# Tuning a minibinder against a NifU N-terminal domain

The starting design was a 78-residue minibinder that lay against its target mainly through its fourth helix. That target was the NifU N-terminal domain-containing protein of Candidatus Magasanikbacteria, from a family involved in iron-sulfur cluster assembly.

Target sequence: MDEIYREYILDLYRNPLNKKTLADFDVQHREYNPHCGDDIEVFIKFDEDGRVADIGHQGTGCAISQAAVSLIMEYVKGKAKEEILVISDSTMIELLGIPISPMRMKCATLGLQAIRKGIEHGLNEFNESKRI

Starting binder: EEEFKFRFFGFDEEEAEILMEIFQEVLAKVDENTSDDSVFAEARQRLEEYSEGMSPAQMIRVIYFIRFLVRQYRRESQ

This is the structural model for those sequences.
């Protein structure tokens, strides 16, 4: 990996994008990766057309997982649920722009996994019996 | 196929040429006092002129990498 590109990834880790909660959300979902120690919670609000109107994440993790979730959230802004559900792990790797070892693959895709699983459980997230 | 050999290591040669052209143009219009938001807006405006043939993932990498390069340039200029 180019040394300057590595510094870019570290900069995204130190200055993450969309690291926030949402007061009003349609999706809340959390994923944990014991291999990296990553803990990512995602919040998504959809507009009346079913497109991402706002999105945020909370949690801790390694540089790769935090940079990845920052970038994937920029990527999914404005997309419909159907478009997001078909986003591949290869698209996540393309966004990062670095080679990802097998040991780090779960770190790289944890944020995307949280988003996809959160949307897949969207009806359950609509249950008024559960609070943040 | 040679064009794809660099896609896992940042940018391929064509992407790098576009990125460097946009970076030079952004640097020509900003100084140490220009806000990060203004740098982002300039980079985005320029990238839209080159966006044909780029995937949405490529565009995001270019925009945020240019913003990062401008920050690095400013730090090294001190």
């Amino acid at each position: 990996m180019d040394e300057i590109y590595r510094e870019y990834i570290l900069d995204l880790y130190r200055n993450p994008l969309n690291k926030k909660t949402l007061a009003d959300f349609d999706v809340q979902h959390r994923e944990y990766n014991p291999h990296c120690g990553d803990d990512i919670e995602v919040f998504i609000k959809f507009d009346e057309d079913g497109r991402v109107a706002d999105i945020g994440h909370q949690g801790t993790g390694c540089a790769i997982s935090q940079a990845a979730v920052s970038l994937i959230m920029e990527y999914v802004k404005g997309k419909a649920k159907e478009e997001i559900l078909v986003i591949s792990d290869s698209t996540m790797i393309e966004l990062l722009g670095i080679p990802i070892s097998p040991m780090r693959m779960k770190c790289a895709t944890l944020g995307l996994q949280a988003i996809r699983k959160g949307i897949e459980h969207g009806l359950n997230e609509f249950n008024e019996s559960k609070r943040i | 196929e040679e064009e794809f050999k660099f896609r896992f290591f940042g940018f391929d040669e064509e992407e790098a040429e576009i990125l460097m052209e946009i970076f030079q143009e952004v640097l020509a219009k900003v100084d140490e006092n220009t806000s990060d938001d203004s740098v982002f807006a300039e980079a985005r405006q320029r990238l839209e002129e080159y966006s044909e043939g780029m995937s949405p993932a490529q565009m995001i990498r270019v925009i945020y990498f240019i913003r990062f390069l401008v920050r690095q340039y400013r730090r090294e200029s001190q």

Along binder helix 4, Ala57, Ile60 and Arg61 gathered around target Leu95, while Tyr64, Phe65 and Phe68 met target Tyr8. Arg71 formed a salt bridge with target Asp11, and Phe8 and Phe9 of helix 1 reached a target loop. However plausible, all structures and binding effects here were computed, never measured.

Each variant was built on the current lead, the best design up to that point. Residues belong to the binder unless assigned to the target.

## Leucine in place of Arg61, methionine in place of Arg67, alanine in place of Leu69

Arg61 hydrogen-bonded to the backbone of target Glu94 and lay against target Leu95 and Gly97. Arg67 and Leu69 only grazed target Leu17 and Ile4, respectively. The computed effect on binding was strongly negative, and no reliable pose emerged. Losing Arg61's hydrogen bond may have contributed, but the three mutations could not be separated.

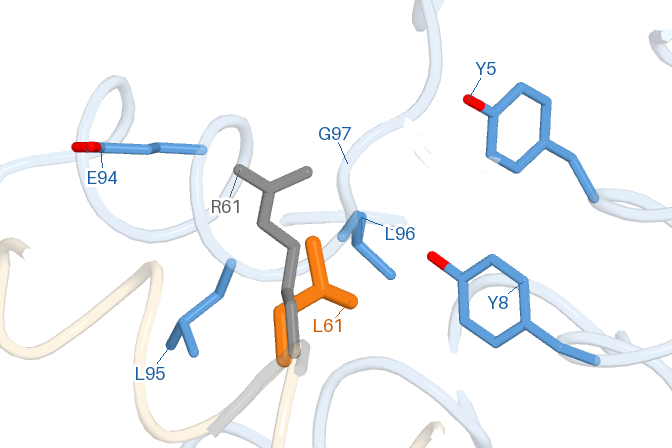
Leucine in place of Arg61 near target Glu94, Leu95 and Gly97, with the old side chain gray, the new one orange and target residues blue. Each close-up shows one of several predicted models, with close polar atoms joined by dashes; only those that persist from model to model count as bonds in the text.

## Valine in place of Gly10

Gly10, in a loop, brushed target Tyr5 and Gly97. With valine, the modelled interface was likely equal to that of the current lead. Valine settled against target Tyr5 while Arg61 left target Leu95, perhaps an even trade.

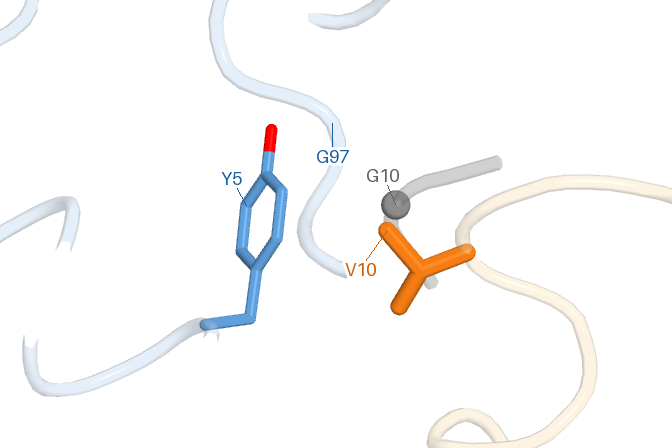
Valine in place of Gly10, with target Tyr5 and Gly97.

## Asparagine in place of Gln58, methionine in place of Leu69

Gln58 and Leu69 had only glancing contact with target Glu94 and Ile4, respectively. The predicted verdict was inconsequential. Asn58 hydrogen-bonded to target Glu94 and Met69 rested on target Ile4, so extra contacts at these margins apparently added little.

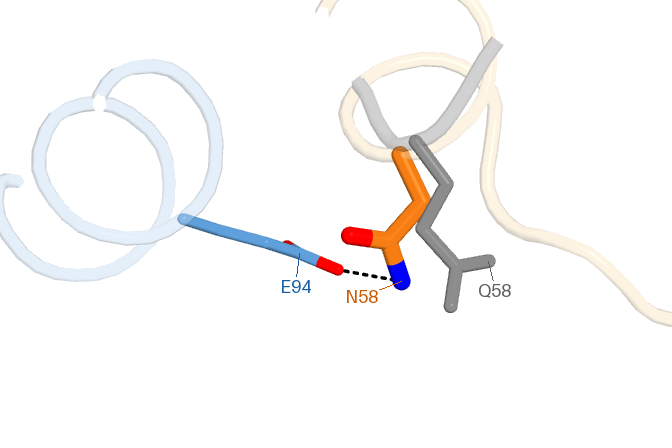
Asparagine in place of Gln58, with target Glu94.

## Leucine in place of Arg7

Arg7, in helix 1, made no lasting contact with the target. Leucine made for an essentially unchanged binder in the model. It did not engage the target either, which probably explains the indifference.

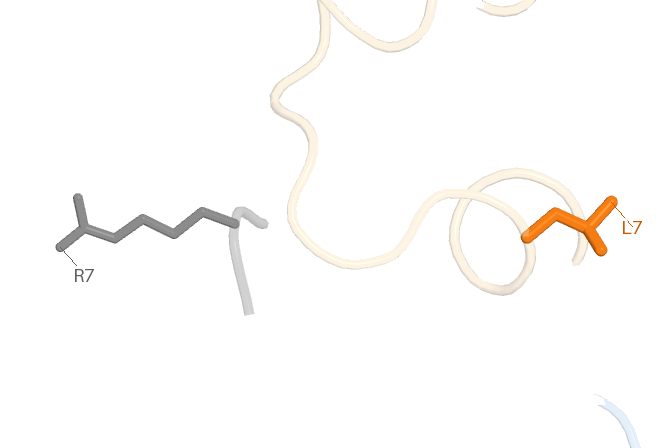
Leucine in place of Arg7, with the old binder overlaid on the new pose and no target residue close enough to draw.

## Glutamate in place of Pro56, tryptophan in place of Tyr64, threonine in place of Arg67

Pro56 skimmed target Tyr75, and Arg67 target Leu17. Tyr64 touched target Tyr8, Leu17 and Glu74, hydrogen-bonding to the last. Predicted binding came out at parity with the current lead. Glu56 leaned on target Tyr75 and paired with target Lys79, while Thr67 lost touch. Trp64 reached target Leu71 but gave up target Tyr8 and the hydrogen bond, so gains and losses may have cancelled.

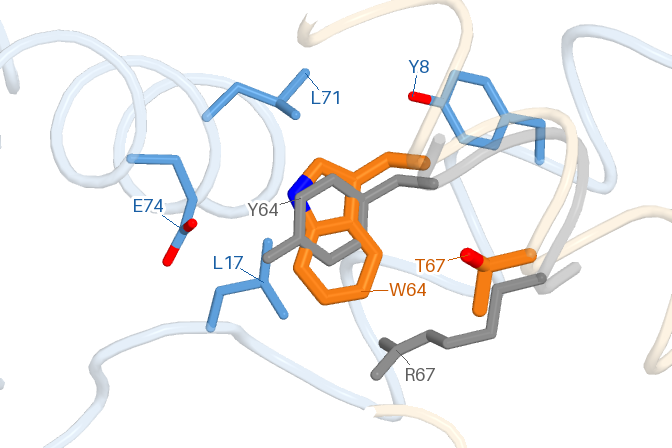
Tryptophan in place of Tyr64 and threonine in place of Arg67, with target Tyr8, Leu17, Leu71 and Glu74.

## Tyrosine in place of Gln58, asparagine in place of Ile60

Gln58 hardly met target Glu94, whereas Ile60 nestled among target Glu74, Tyr75 and Leu95. The computed effect on binding was negative, without a dependable pose. Polar asparagine probably suited that largely greasy patch poorly, though the bulky tyrosine could also have been responsible.

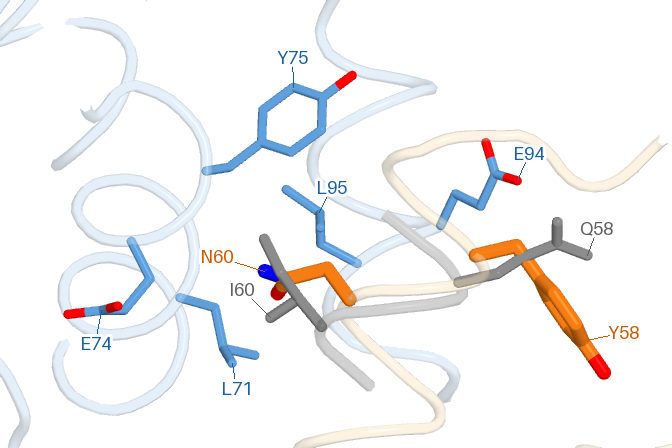
Asparagine in place of Ile60 and tyrosine in place of Gln58, with target Glu74, Tyr75, Glu94 and Leu95.

## Glutamine in place of Phe9, leucine in place of Gln58, isoleucine in place of Phe68

Phe9 rested on target Pro99, Gln58 grazed target Glu94, and Phe68 spanned target Ile4, Glu7, Tyr8 and Asp11. The modelled interface was likely far worse than the current lead's, and no trustworthy pose was found. Isoleucine may have been unable to cover the surface that Phe68's flat ring did, but it was not tested alone.

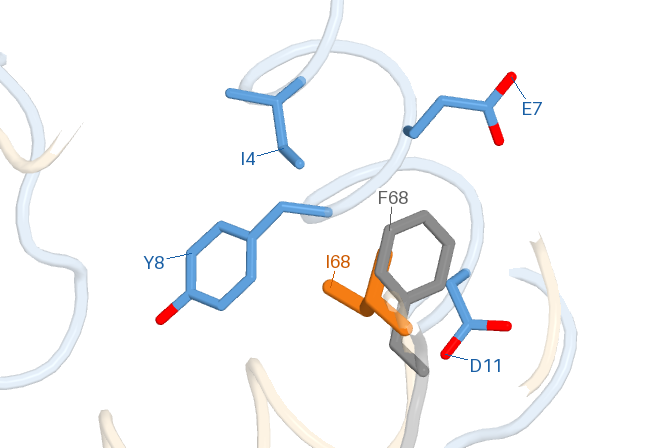
Isoleucine in place of Phe68, with target Ile4, Glu7, Tyr8 and Asp11.

## Arginine in place of Phe9

Phe9 lay against target Pro99. Arginine was predicted to be inconsequential. It kept that contact, plausibly through its long hydrocarbon stem, suggesting that this position did not need a ring.

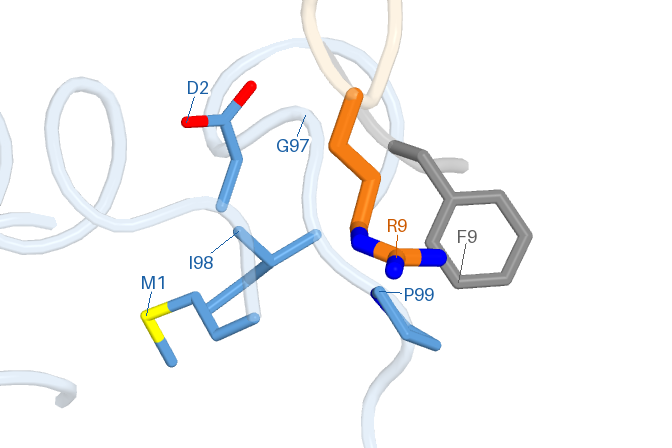
Arginine in place of Phe9, with target Gly97, Ile98 and Pro99.

## Asparagine in place of Arg71

Arg71 touched target Asp11 and formed a salt bridge with it. Asparagine left expected binding about the same, although it held no stable contact. Exposed salt bridges compete with water, which may be why this one was dispensable.

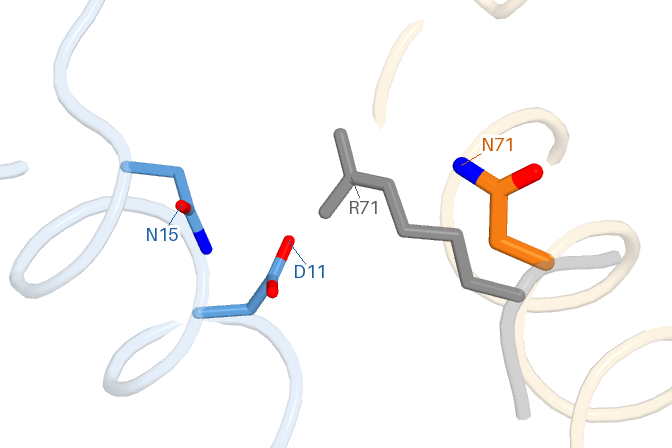
Asparagine in place of Arg71, with target Asp11 and Asn15.

## Histidine in place of Phe8, lysine in place of Arg61, arginine in place of Tyr64

Phe8 shared a backbone hydrogen bond with target Ile98. Arg61 held target Glu94, Leu95 and Gly97, and Tyr64 held target Tyr8, Leu17 and Glu74. The predicted result was a large loss relative to the current lead, with no credible pose. Burying a charge at position 64 could have been costly, though this was also the second severe loss involving Arg61.

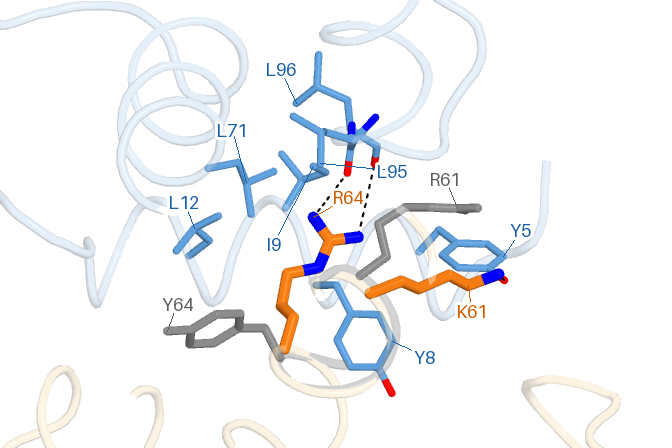
Arginine in place of Tyr64 and lysine in place of Arg61, with target Tyr8, Leu12, Leu71 and Leu95.

## Serine in place of Ala57, leucine in place of Phe65, proline in place of Arg67

Ala57 sat against target Glu94 and Leu95, Phe65 met target Tyr5 and Tyr8, and Arg67 brushed target Leu17. The computed effect on binding was negative, and the pose was uncertain. Proline tends to break helices and may have distorted helix 4, though losing Phe65's ring was another candidate.

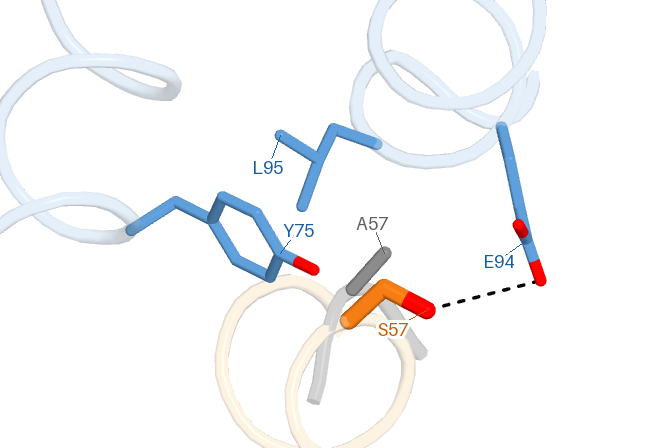
Serine in place of Ala57, with target Tyr75, Glu94 and Leu95.

## Valine in place of Tyr64

Tyr64 contacted target Tyr8 and Leu17 and hydrogen-bonded to target Glu74. With valine, the modelled interface was likely better, and this variant became the current lead. Val64 fitted against target Tyr8, Leu12 and Leu71. Elsewhere, Phe40 reached target Leu17 and Glu74 and Phe9 reached target Tyr8, although Phe11 and Phe65 left target Tyr5.

A compact nonpolar side chain probably let the binder sit closer and bring helix 3 into play. That would fit bulky tryptophan having brought no gain in the earlier combination.

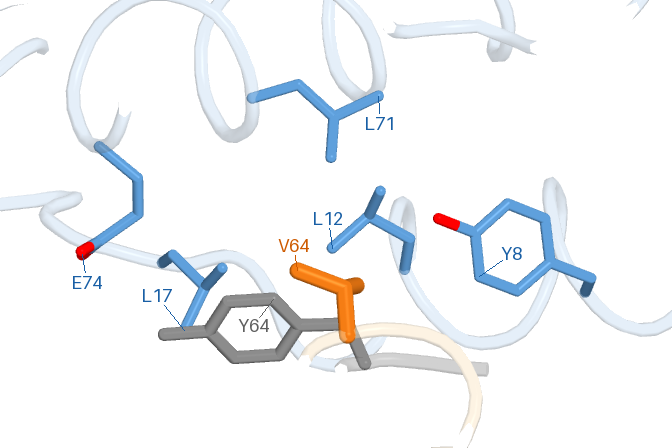
Valine in place of Tyr64, with target Tyr8, Leu12, Leu17, Leu71 and Glu74.

## Tyrosine in place of Arg67

In the new lead, Arg67 hydrogen-bonded to the backbone of target Asn15 and lay on target Leu17. The predicted verdict on tyrosine was inconsequential. It only skimmed target Leu17, and Arg71 lost a hydrogen bond to target Asn15, suggesting that bonds to this loop were optional.

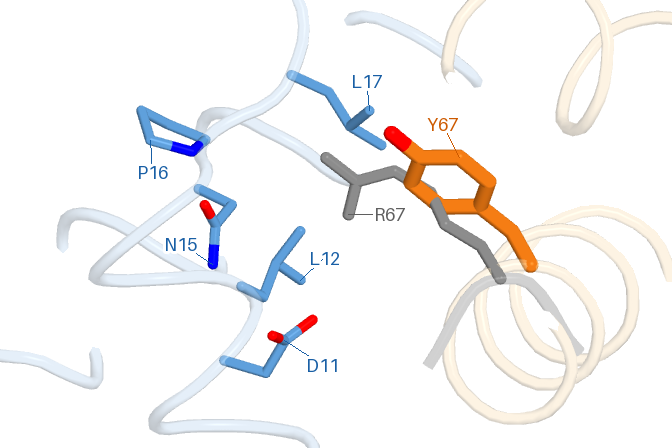
Tyrosine in place of Arg67, with target Asn15, Pro16 and Leu17.

## Isoleucine in place of Lys5, tryptophan in place of Gln72

Lys5 rested on target Ile4, and Gln72 hydrogen-bonded to target Glu7. Together the mutations made for an unchanged binder in the model. Ile5 preserved its contact while Trp72 found no partner, so the glutamine's bond seemed to contribute little.

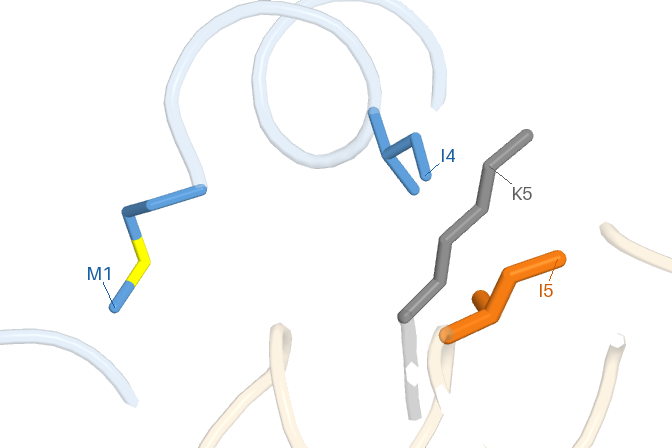
Isoleucine in place of Lys5, with target Met1 and Ile4.

## Serine in place of Ala57, lysine in place of Arg75

Ala57 now touched target Tyr75, Glu94 and Leu95, and Arg75 paired with target Asp11. Predicted binding was at parity with the current lead. Ser57 gained a hydrogen bond to target Glu94 as Ser55 lost one, and Lys75 made no lasting contact. This tolerance hinted that Leu65 or Pro67 had caused the earlier loss involving Ser57, although the lead had since changed.

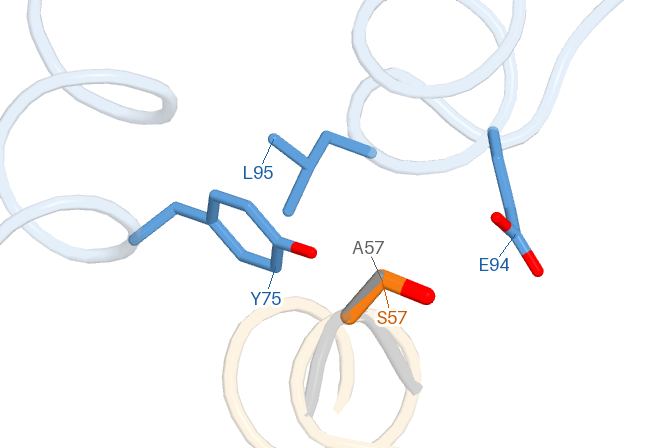
Serine in place of Ala57, with target Tyr75, Glu94 and Leu95.

## Leucine in place of Phe9, asparagine in place of Arg44

Phe9 lay on target Tyr5 and Tyr8, and Arg44 formed a salt bridge with target Glu74. The computed effect on binding was flat. Leu9 met target Ile4 and Tyr5, while Asn44 disengaged. Again, neither the ring nor a salt bridge appeared essential.

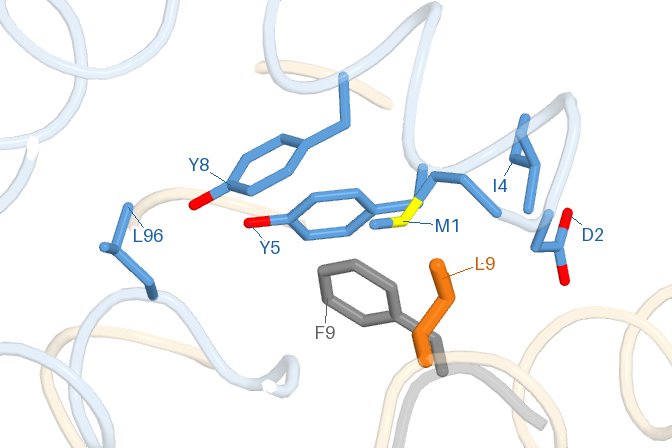
Leucine in place of Phe9, with target Ile4, Tyr5 and Tyr8.

## Serine in place of Asn33, lysine in place of Gln72

Asn33 sat in a loop without sustained target contact, and Gln72 hydrogen-bonded to target Glu7. The modelled interface was likely better than the current lead's, and both mutations were carried forward. Lys72 formed a salt bridge with target Glu7, while Ser33 stayed uninvolved. Charge pairing was the more visible explanation, but neither mutation was isolated.

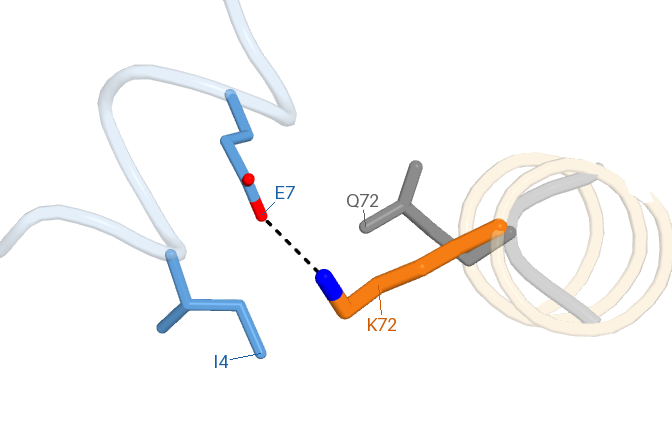
Lysine in place of Gln72, with target Ile4 and Glu7.

## Glutamate in place of Ser38, arginine in place of Tyr50, glutamate in place of Pro56

Ser38 and Tyr50, in helix 3, had no regular target contact, and Pro56 rested on target Tyr75. The predicted verdict was beneficial, making this variant the current lead. Glu56 stayed on target Tyr75, and the other two remained out of contact. Asp36 gained target Leu17, but Arg44 lost its salt bridge to target Glu74, and Asp37 approached that like charge. The contacts did not explain the gain.

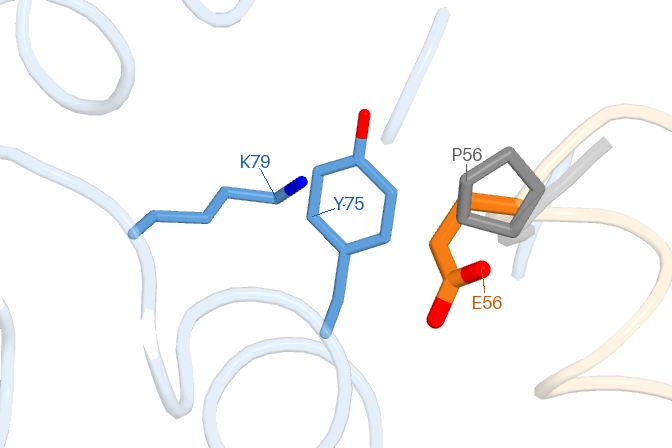
Glutamate in place of Pro56, with target Tyr75 and Lys79.

## Valine in place of Ala57

Ala57 sat among target Tyr75, Glu94 and Leu95. Valine made for an unchanged binder by prediction, so alanine stayed. Val57 kept the same partners and Phe65 regained target Tyr5, but Ser55 and Gln58 left target Glu94, and Arg61 left target Gly97. The added bulk seemed merely to redistribute contacts.

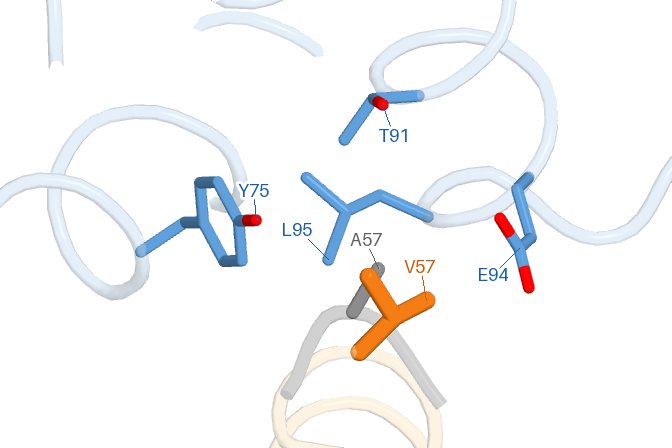
Valine in place of Ala57, with target Tyr75, Thr91, Glu94 and Leu95.

## The resulting design and what the target wants

The best design carried Ser33, Glu38, Arg50, Glu56, Val64 and Lys72. It was predicted to bind far better than the start, with a confidently modelled interface.

Final binder: EEEFKFRFFGFDEEEAEILMEIFQEVLAKVDESTSDDEVFAEARQRLEERSEGMSEAQMIRVIVFIRFLVRKYRRESQ

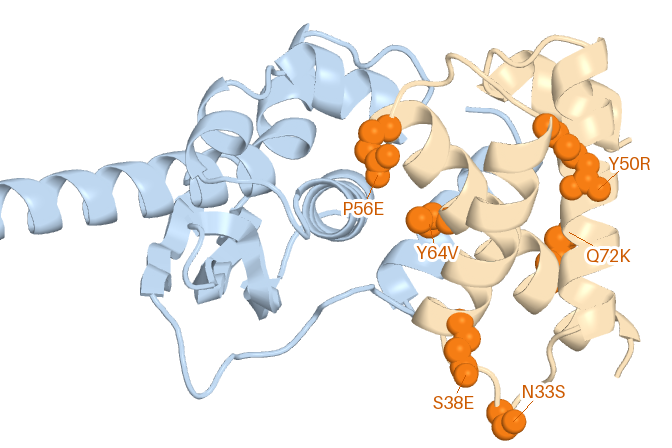
The final complex, with the target pale blue, the binder pale orange and side chains that differ from the start as orange spheres.

The predictions favored a nonpolar stripe on an intact helix 4. The clearest preference was for compact valine at position 64, facing target Tyr8, Leu12, Leu17 and Leu71, with Phe40 alongside. They also favored keeping Ile60 and Arg61 over target Leu95, and aromatic Phe65 and Phe68 over target Tyr8, although these four were only ever replaced in combinations. Position 57 accepted alanine, serine or valine.

At the rim, the predictions favored lysine at 72 opposite target Glu7 and glutamate at 56, each as part of a group of mutations. Positions 9 and 67 were tolerant, and the salt bridges from Arg44, Arg71 and Arg75 each appeared expendable. The predicted losses argued, with shared blame, against a polar residue at 60, a charge at 64, replacing Arg61, removing the rings at 65 or 68, and placing proline in the middle of helix 4.